Designing a minibinder against HypA, one mutant at a time

This site on the bacterial hydrogenase maturation factor HypA posed a mixed chemical problem. An exposed strand edge offered backbone hydrogen bonds, while the neighbouring helices presented nonpolar patches interspersed with charged residues. One small fold had to complement both surfaces.

Target sequence: MHEMAIVDSLFQIIDAKVKEHQIKKILKVKLKVGEMTVVEPMTLTACFKVYAQNTVAEGAELVIERVPLMGKCRECNHVFGISNFNFQCPQCENRAVDIVAGRELYIENLEVEM

Starting minibinder: QQHREEHERVERDANGRITSITIRQPVGGDELAALVRMARKLLEVLRSTSDPAFRRLIISLLVRVAEEYIALRRAAQ

All structures and outcomes here were computed rather than measured, with each substitution judged by its effect on a predicted interface.

In the starting model, binder residues 19 to 27 ran along the target strand from L105 to V112. The binder's second and third helices covered the target's N-terminal helix and the helical surface around target V50. This design was the first running best, and each mutant was built on, and compared with, the running best of the moment. Substituted positions always refer to the binder.

The first mutant, S to M at position 20 with E to D at position 31, ranked about the same. On the binder's strand, methionine touched target N109 where serine had touched target E111, and hydrogen bonds to N109 were lost. In the second helix, the shorter D31 gave up only marginal contact with target H2 and A5. Neither substitution was kept.

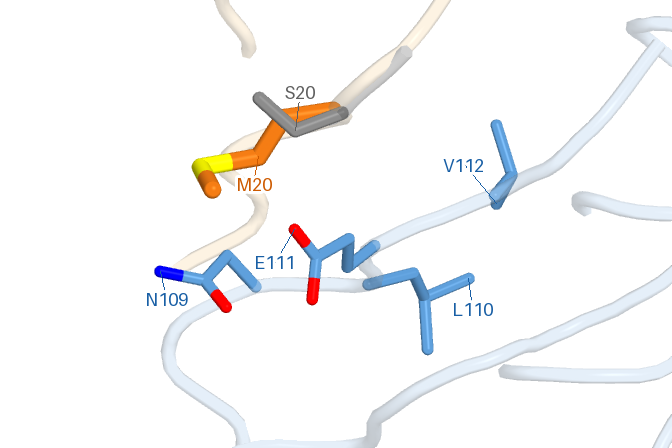
S to M at binder position 20, with the old side chain in gray, the new one in orange and target N109, L110, E111 and V112 in blue. Here and below, any dashes link polar atoms that lie close in one sampled model; the description keeps to bonds found in a majority of the models.

Predicted affinity was lower with I to S at position 21 and E to A at position 68. Binder I21 had rested against target H21 and hydrogen-bonded through its backbone to target N109 and L110, whereas serine hardly reached that strand. In the third helix, A68 exchanged contact with target H2 for target M1. Looser strand pairing was a plausible cause, though the substitutions were not separated.

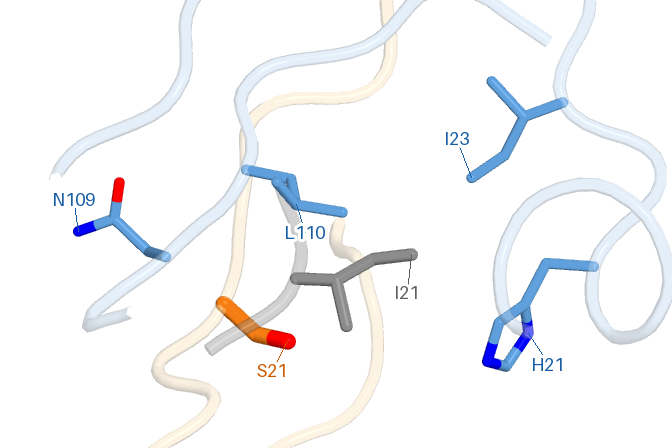
I to S at binder position 21, near target H21, I23, N109 and L110.

Combining I to V at position 21 with A to K at position 34 ranked far worse. No reliable complex was predicted, so there were no new contacts to read. Valine would shorten the side chain facing target H21, while lysine would need much more room where binder A34, in the second helix, had sat against target A5 and D8.

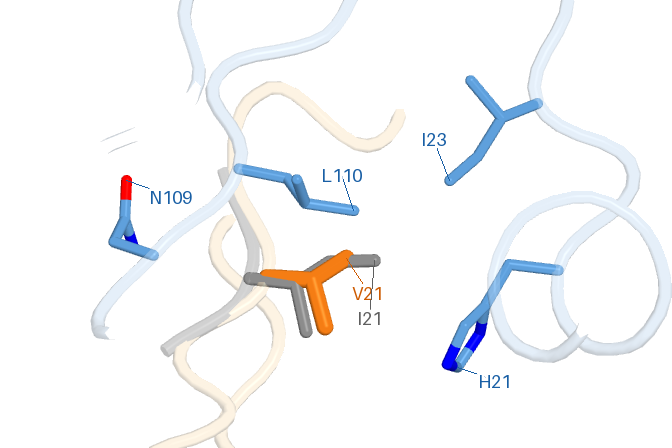
I to V at binder position 21, with target H21, I23, N109 and L110.

With A to S at position 34 and K to E at position 41, the modelled interaction got much weaker. Binder S34 only grazed target A5 and D8. Further along that helix, K41 had lain against target Y51 and hydrogen-bonded to the backbone of target Q53, but glutamate made no lasting contact. A carboxylate cannot donate a hydrogen bond to a backbone carbonyl, which may explain part of the loss.

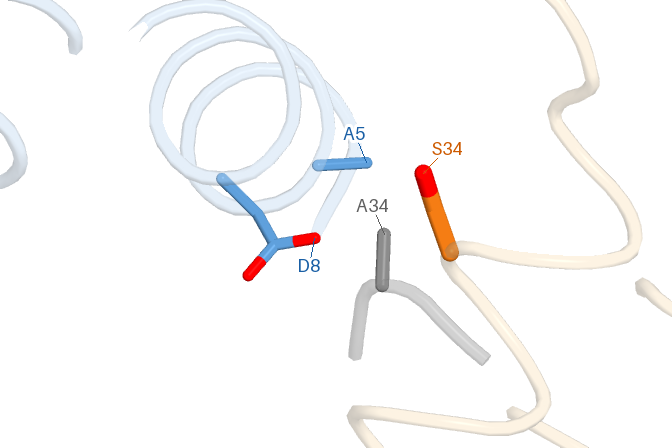
A to S at binder position 34, beside target A5 and D8.

The mutant carrying S to L at position 20 and I to R at position 21 underperformed in silico. Binder L20 took over the contacts that I21 had made with target H21 and L110, while binder R21 formed a salt bridge with target E108. Binder T19 lost its backbone pairing with target V112. This suggested a slipped strand register that new salt bridges did not repay.

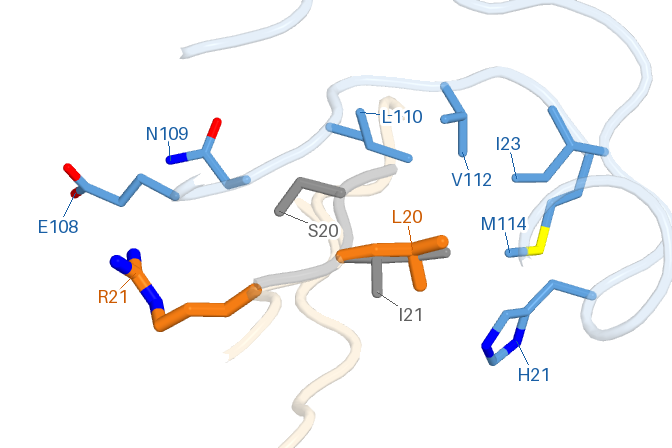
S to L at binder position 20 and I to R at position 21, with target residues including H21, E108, L110 and V112.

On its own, A to H at position 34 was expected to reduce affinity. Histidine kept alanine's contacts with target A5 and D8, reached target S9 and hydrogen-bonded to D8. However, binder M38 lost target V7 and binder L42 lost target V50. The larger ring probably shifted the helix, disturbing its packing despite the added contacts.

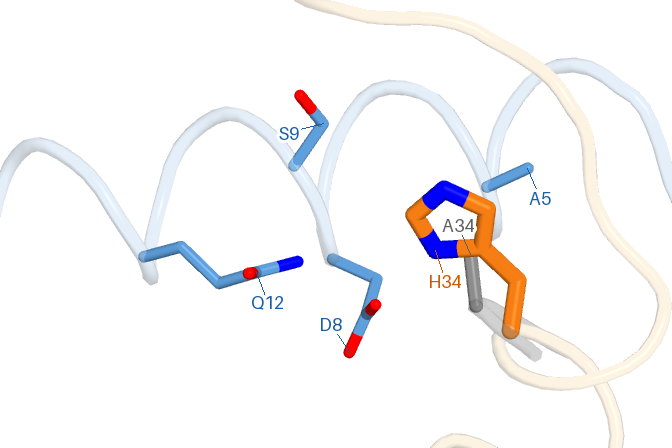
A to H at binder position 34, with target A5, D8, S9 and Q12.

Changing E to Q at position 68 was expected to enhance affinity. The binder's glutamate had touched target H2 but sat close to the equally negative target E3. Glutamine kept the contact and added a hydrogen bond to H2. An amide of similar size likely relieved the repulsion without sacrificing reach. This mutant became the running best.

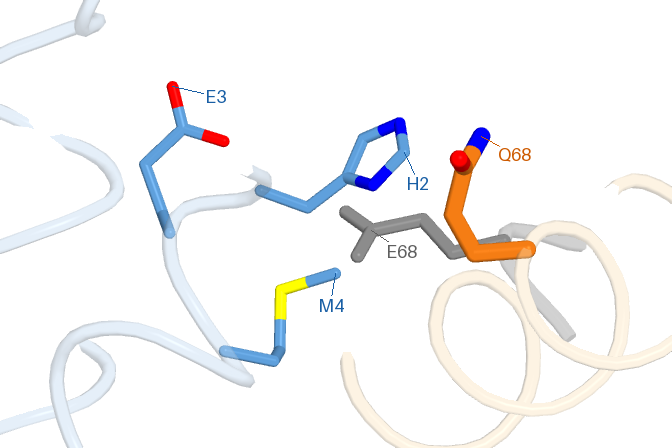
E to Q at binder position 68, near target H2, E3 and M4.

Predicted affinity was far lower after I to P at position 23 and A to L at position 34, and the binder could not be placed with confidence. Binder I23, in a loop between strands, had contacted target K17, I107 and L110 and paired with the backbone of target E108. Proline lacks a backbone NH and may have disrupted that pairing, while leucine may have crowded target A5 and D8.

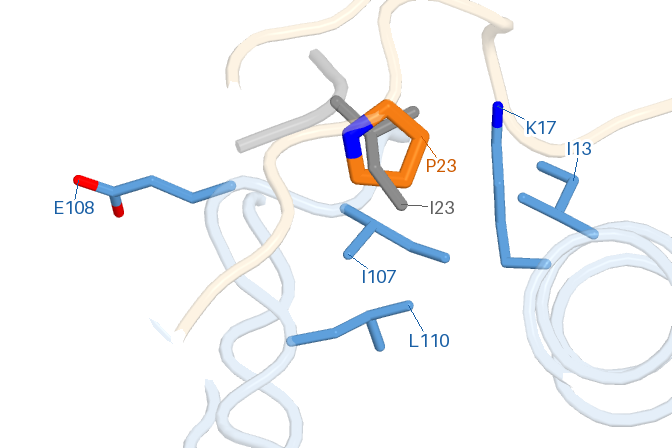
I to P at binder position 23, with target I13, K17, I107, E108 and L110.

Pairing E to Y at position 31 with I to V at position 58 ranked worse. In the running best, binder E31 touched target M1 and A5 and hydrogen-bonded to target H2. Tyrosine kept the packing but bonded to the M1 backbone instead. In the third helix, the smaller V58 still touched target V50. Either the lost H2 bonds or thinner nonpolar packing could have been responsible.

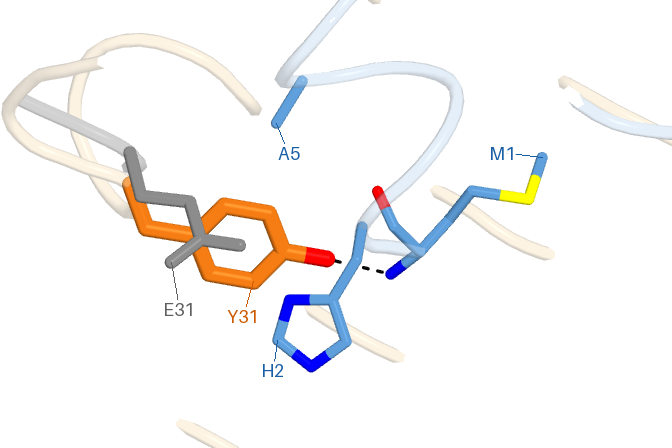
E to Y at binder position 31, beside target M1, H2 and A5.

The modelled interaction got weaker with V to M at position 45 and L to V at position 57. In the second helix, methionine met target V50 and Q53 just as valine had. In the third, L57 had covered target A46 and V50, but valine only brushed V50. Hydrogen bonds to target Q53 and N54 also disappeared, suggesting a poorer fit across this patch.

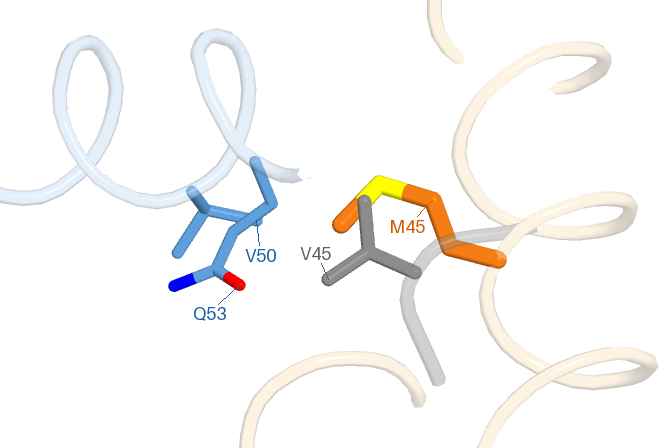
V to M at binder position 45, with target V50 and Q53.

A mutant with R to N at position 4 and F to M at position 54 outperformed the running best in silico. The contacts did not explain why. Binder N4, in the first helix, lost arginine's salt bridge to target E20, and binder M54 only skimmed the surface around target V50 and Q53 where phenylalanine had packed. Elsewhere, binder V27 gained target L10 and binder L72 gained target H2, while other contacts were lost. Both substitutions were carried forward.

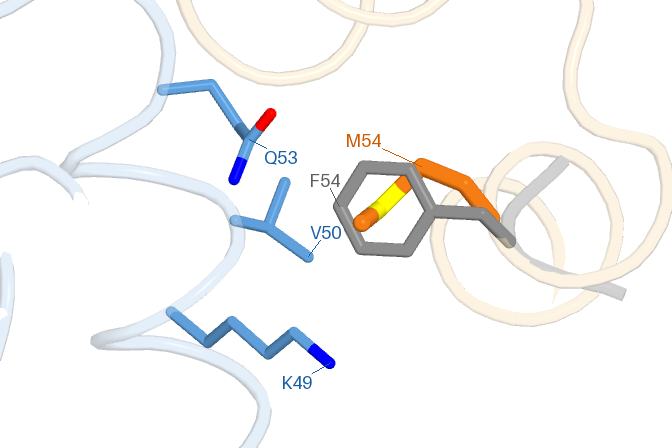
F to M at binder position 54, near target K49, V50 and Q53.

Substituting I to Y at position 23 and K to M at position 41 gave much lower predicted affinity. Tyrosine retained target K17 and the backbone pairing with target E108 but lost target L110. Methionine lay against target Y51 as lysine had. A poorly fitting ring or the missing positive charge may have mattered, although the contact changes were modest for so large a drop.

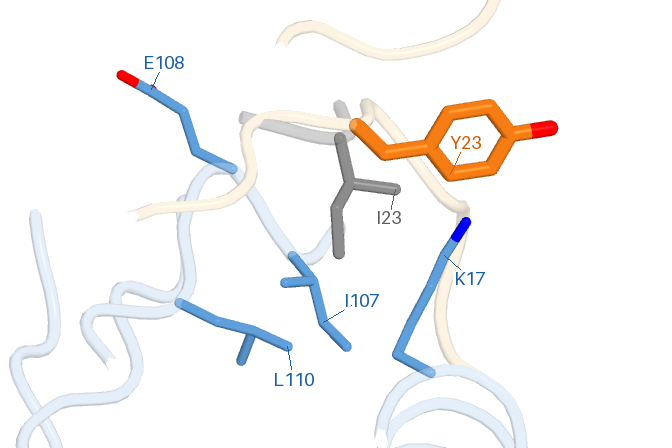
I to Y at binder position 23, with target K17, I107, E108 and L110.

With V to I at position 27 and K to R at position 41, the modelled interaction got stronger. In the binder's loop, isoleucine kept valine's contacts with target I6, L10, L105 and Y106, though not S9, and perhaps filled this nonpolar pocket more fully. Arginine stayed against target Y51 and added hydrogen bonds to the backbones of target Y51 and Q53, a good use of its guanidinium group. Either could have driven the gain, and both entered the running best.

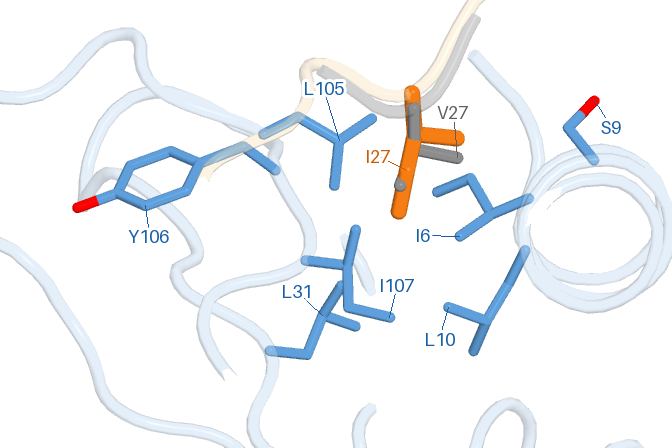
V to I at binder position 27, among target residues including I6, L10, L105 and Y106.

Predicted affinity was essentially unchanged by E to K at position 6 with R to N at position 17. Position 6, in the first helix, had no persistent target contact with either charge. Binder N17, in a loop, settled against target M114, which arginine had only grazed. The pair was not kept.

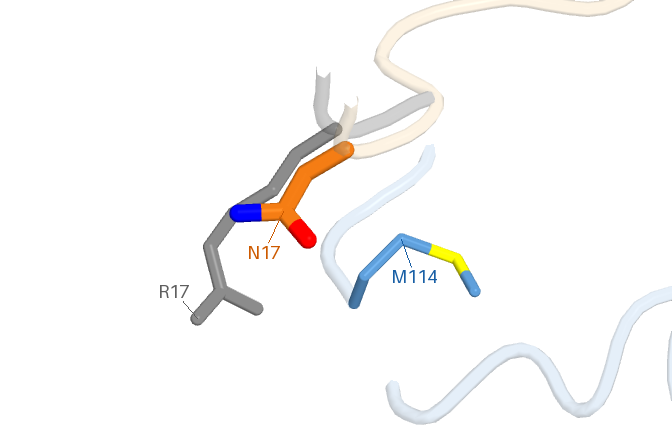
R to N at binder position 17, beside target M114.

When E to K at position 6 came with A to L at position 34, the mutant ranked far worse and gave no trustworthy binding pose. Since binder E6 lay off the interface, suspicion fell on the leucine, which replaced alanine's close contact with target A5 and D8.

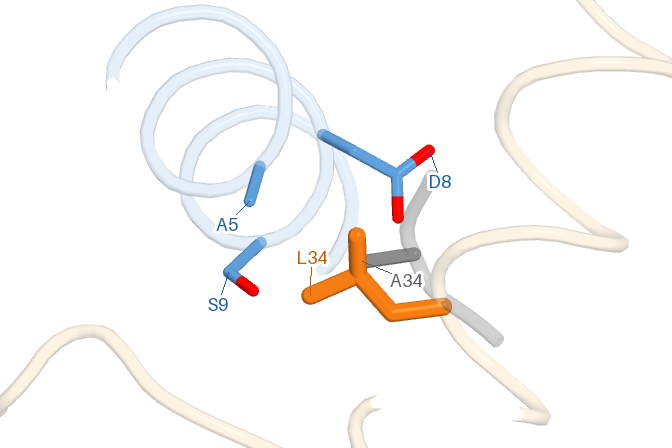
A to L at binder position 34, with target A5, D8 and S9.

Introducing I to W at position 27 and M to Q at position 38 was expected to reduce affinity greatly. No dependable complex emerged. Tryptophan may have been too large for the pocket that held binder I27. Glutamine put a polar group where M38, in the second helix, had spanned target M4, V7, D8, C47 and Y51, a mostly nonpolar surface.

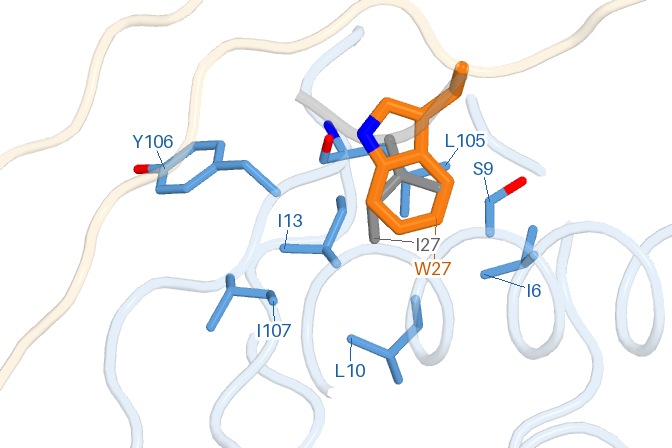
I to W at binder position 27, with target residues including I6, L10, L105 and Y106.

Tested alone, E to K at position 6 left the ranking about level and was not kept. Neither side chain engaged the target consistently, so the charge there appeared to matter little.

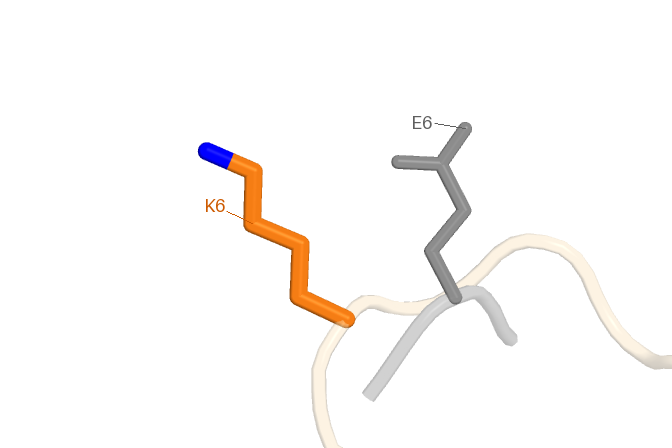
E to K at binder position 6, with no target residue near enough to draw.

Together, R to N at position 17 and L to A at position 72 made no appreciable difference to predicted affinity. Binder N17 again touched target M114, and position 72, in the third helix, held no stable contact before or after. The running best stayed as it was.

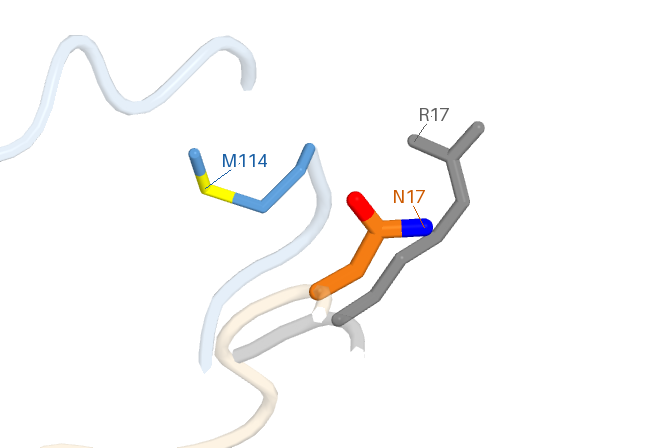
R to N at binder position 17, near target M114.

By itself, A to L at position 34 made the modelled interaction much weaker, leaving no credible pose. Leucine was therefore enough to account for the large drops in the earlier mutants containing it, which left the effect of proline at position 23 unresolved. The space against target A5 and D8 seemed too tight for it. Histidine may have done less harm because it is flat and could hydrogen-bond to D8.

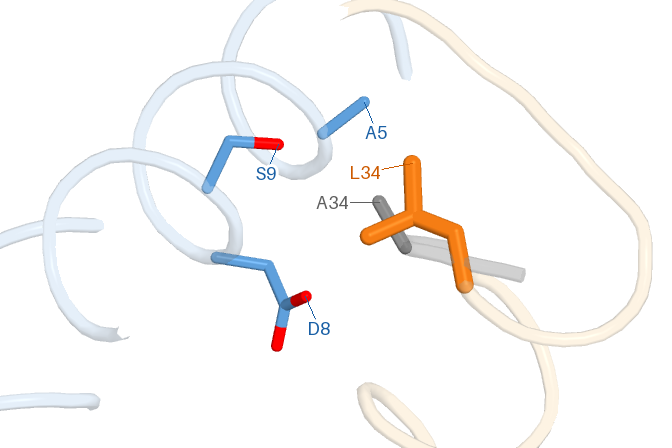
A to L at binder position 34, beside target A5, D8 and S9.

The best design overall carried R to N at position 4, V to I at position 27, K to R at position 41, F to M at position 54 and E to Q at position 68. It ranked far better than the start, and its interface was predicted with confidence.

Final sequence: QQHNEEHERVERDANGRITSITIRQPIGGDELAALVRMARRLLEVLRSTSDPAMRRLIISLLVRVAEQYIALRRAAQ

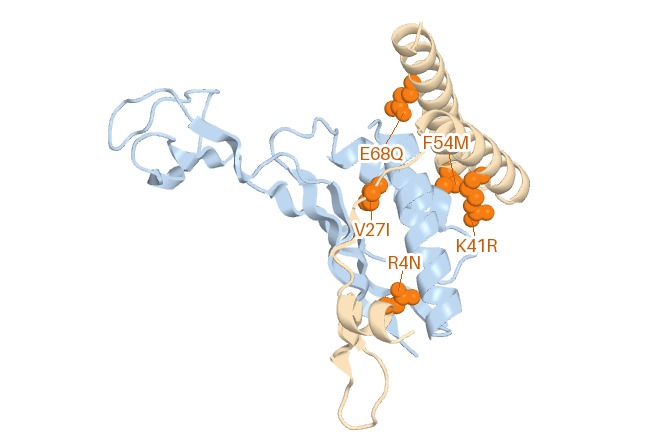
The whole final complex, with the target in pale blue, the binder in pale orange and side chains that differ from the start as orange spheres.

Against this target, the predictions favored a binder that pairs with the exposed strand through positions 19 to 27, with isoleucine at 21, 23 and 27 facing target H21, L110 and the pocket around target I6 and L105. Mutants with serine, arginine or valine at 21, proline or tyrosine at 23, or tryptophan at 27 all ranked worse, although each carried a second substitution.

On the binder's helices, the models favored alanine at 34 and nonpolar side chains such as M38, V45, L57 and I58 over the surface running from target M4 to V50. Around that core, the preferred design had glutamate at 31 bonding to target H2, a long positive hydrogen-bond donor at 41 reaching the target backbone at Y51 and Q53, and a neutral amide at 68. Binder N4 and M54 helped as a pair for unclear reasons, while the substitutions tried at 6, 17 and 72 mattered little. The clearest things to avoid, each shown by single substitutions in the predictions, were bulk at position 34 and a negative charge at position 68 beside target E3.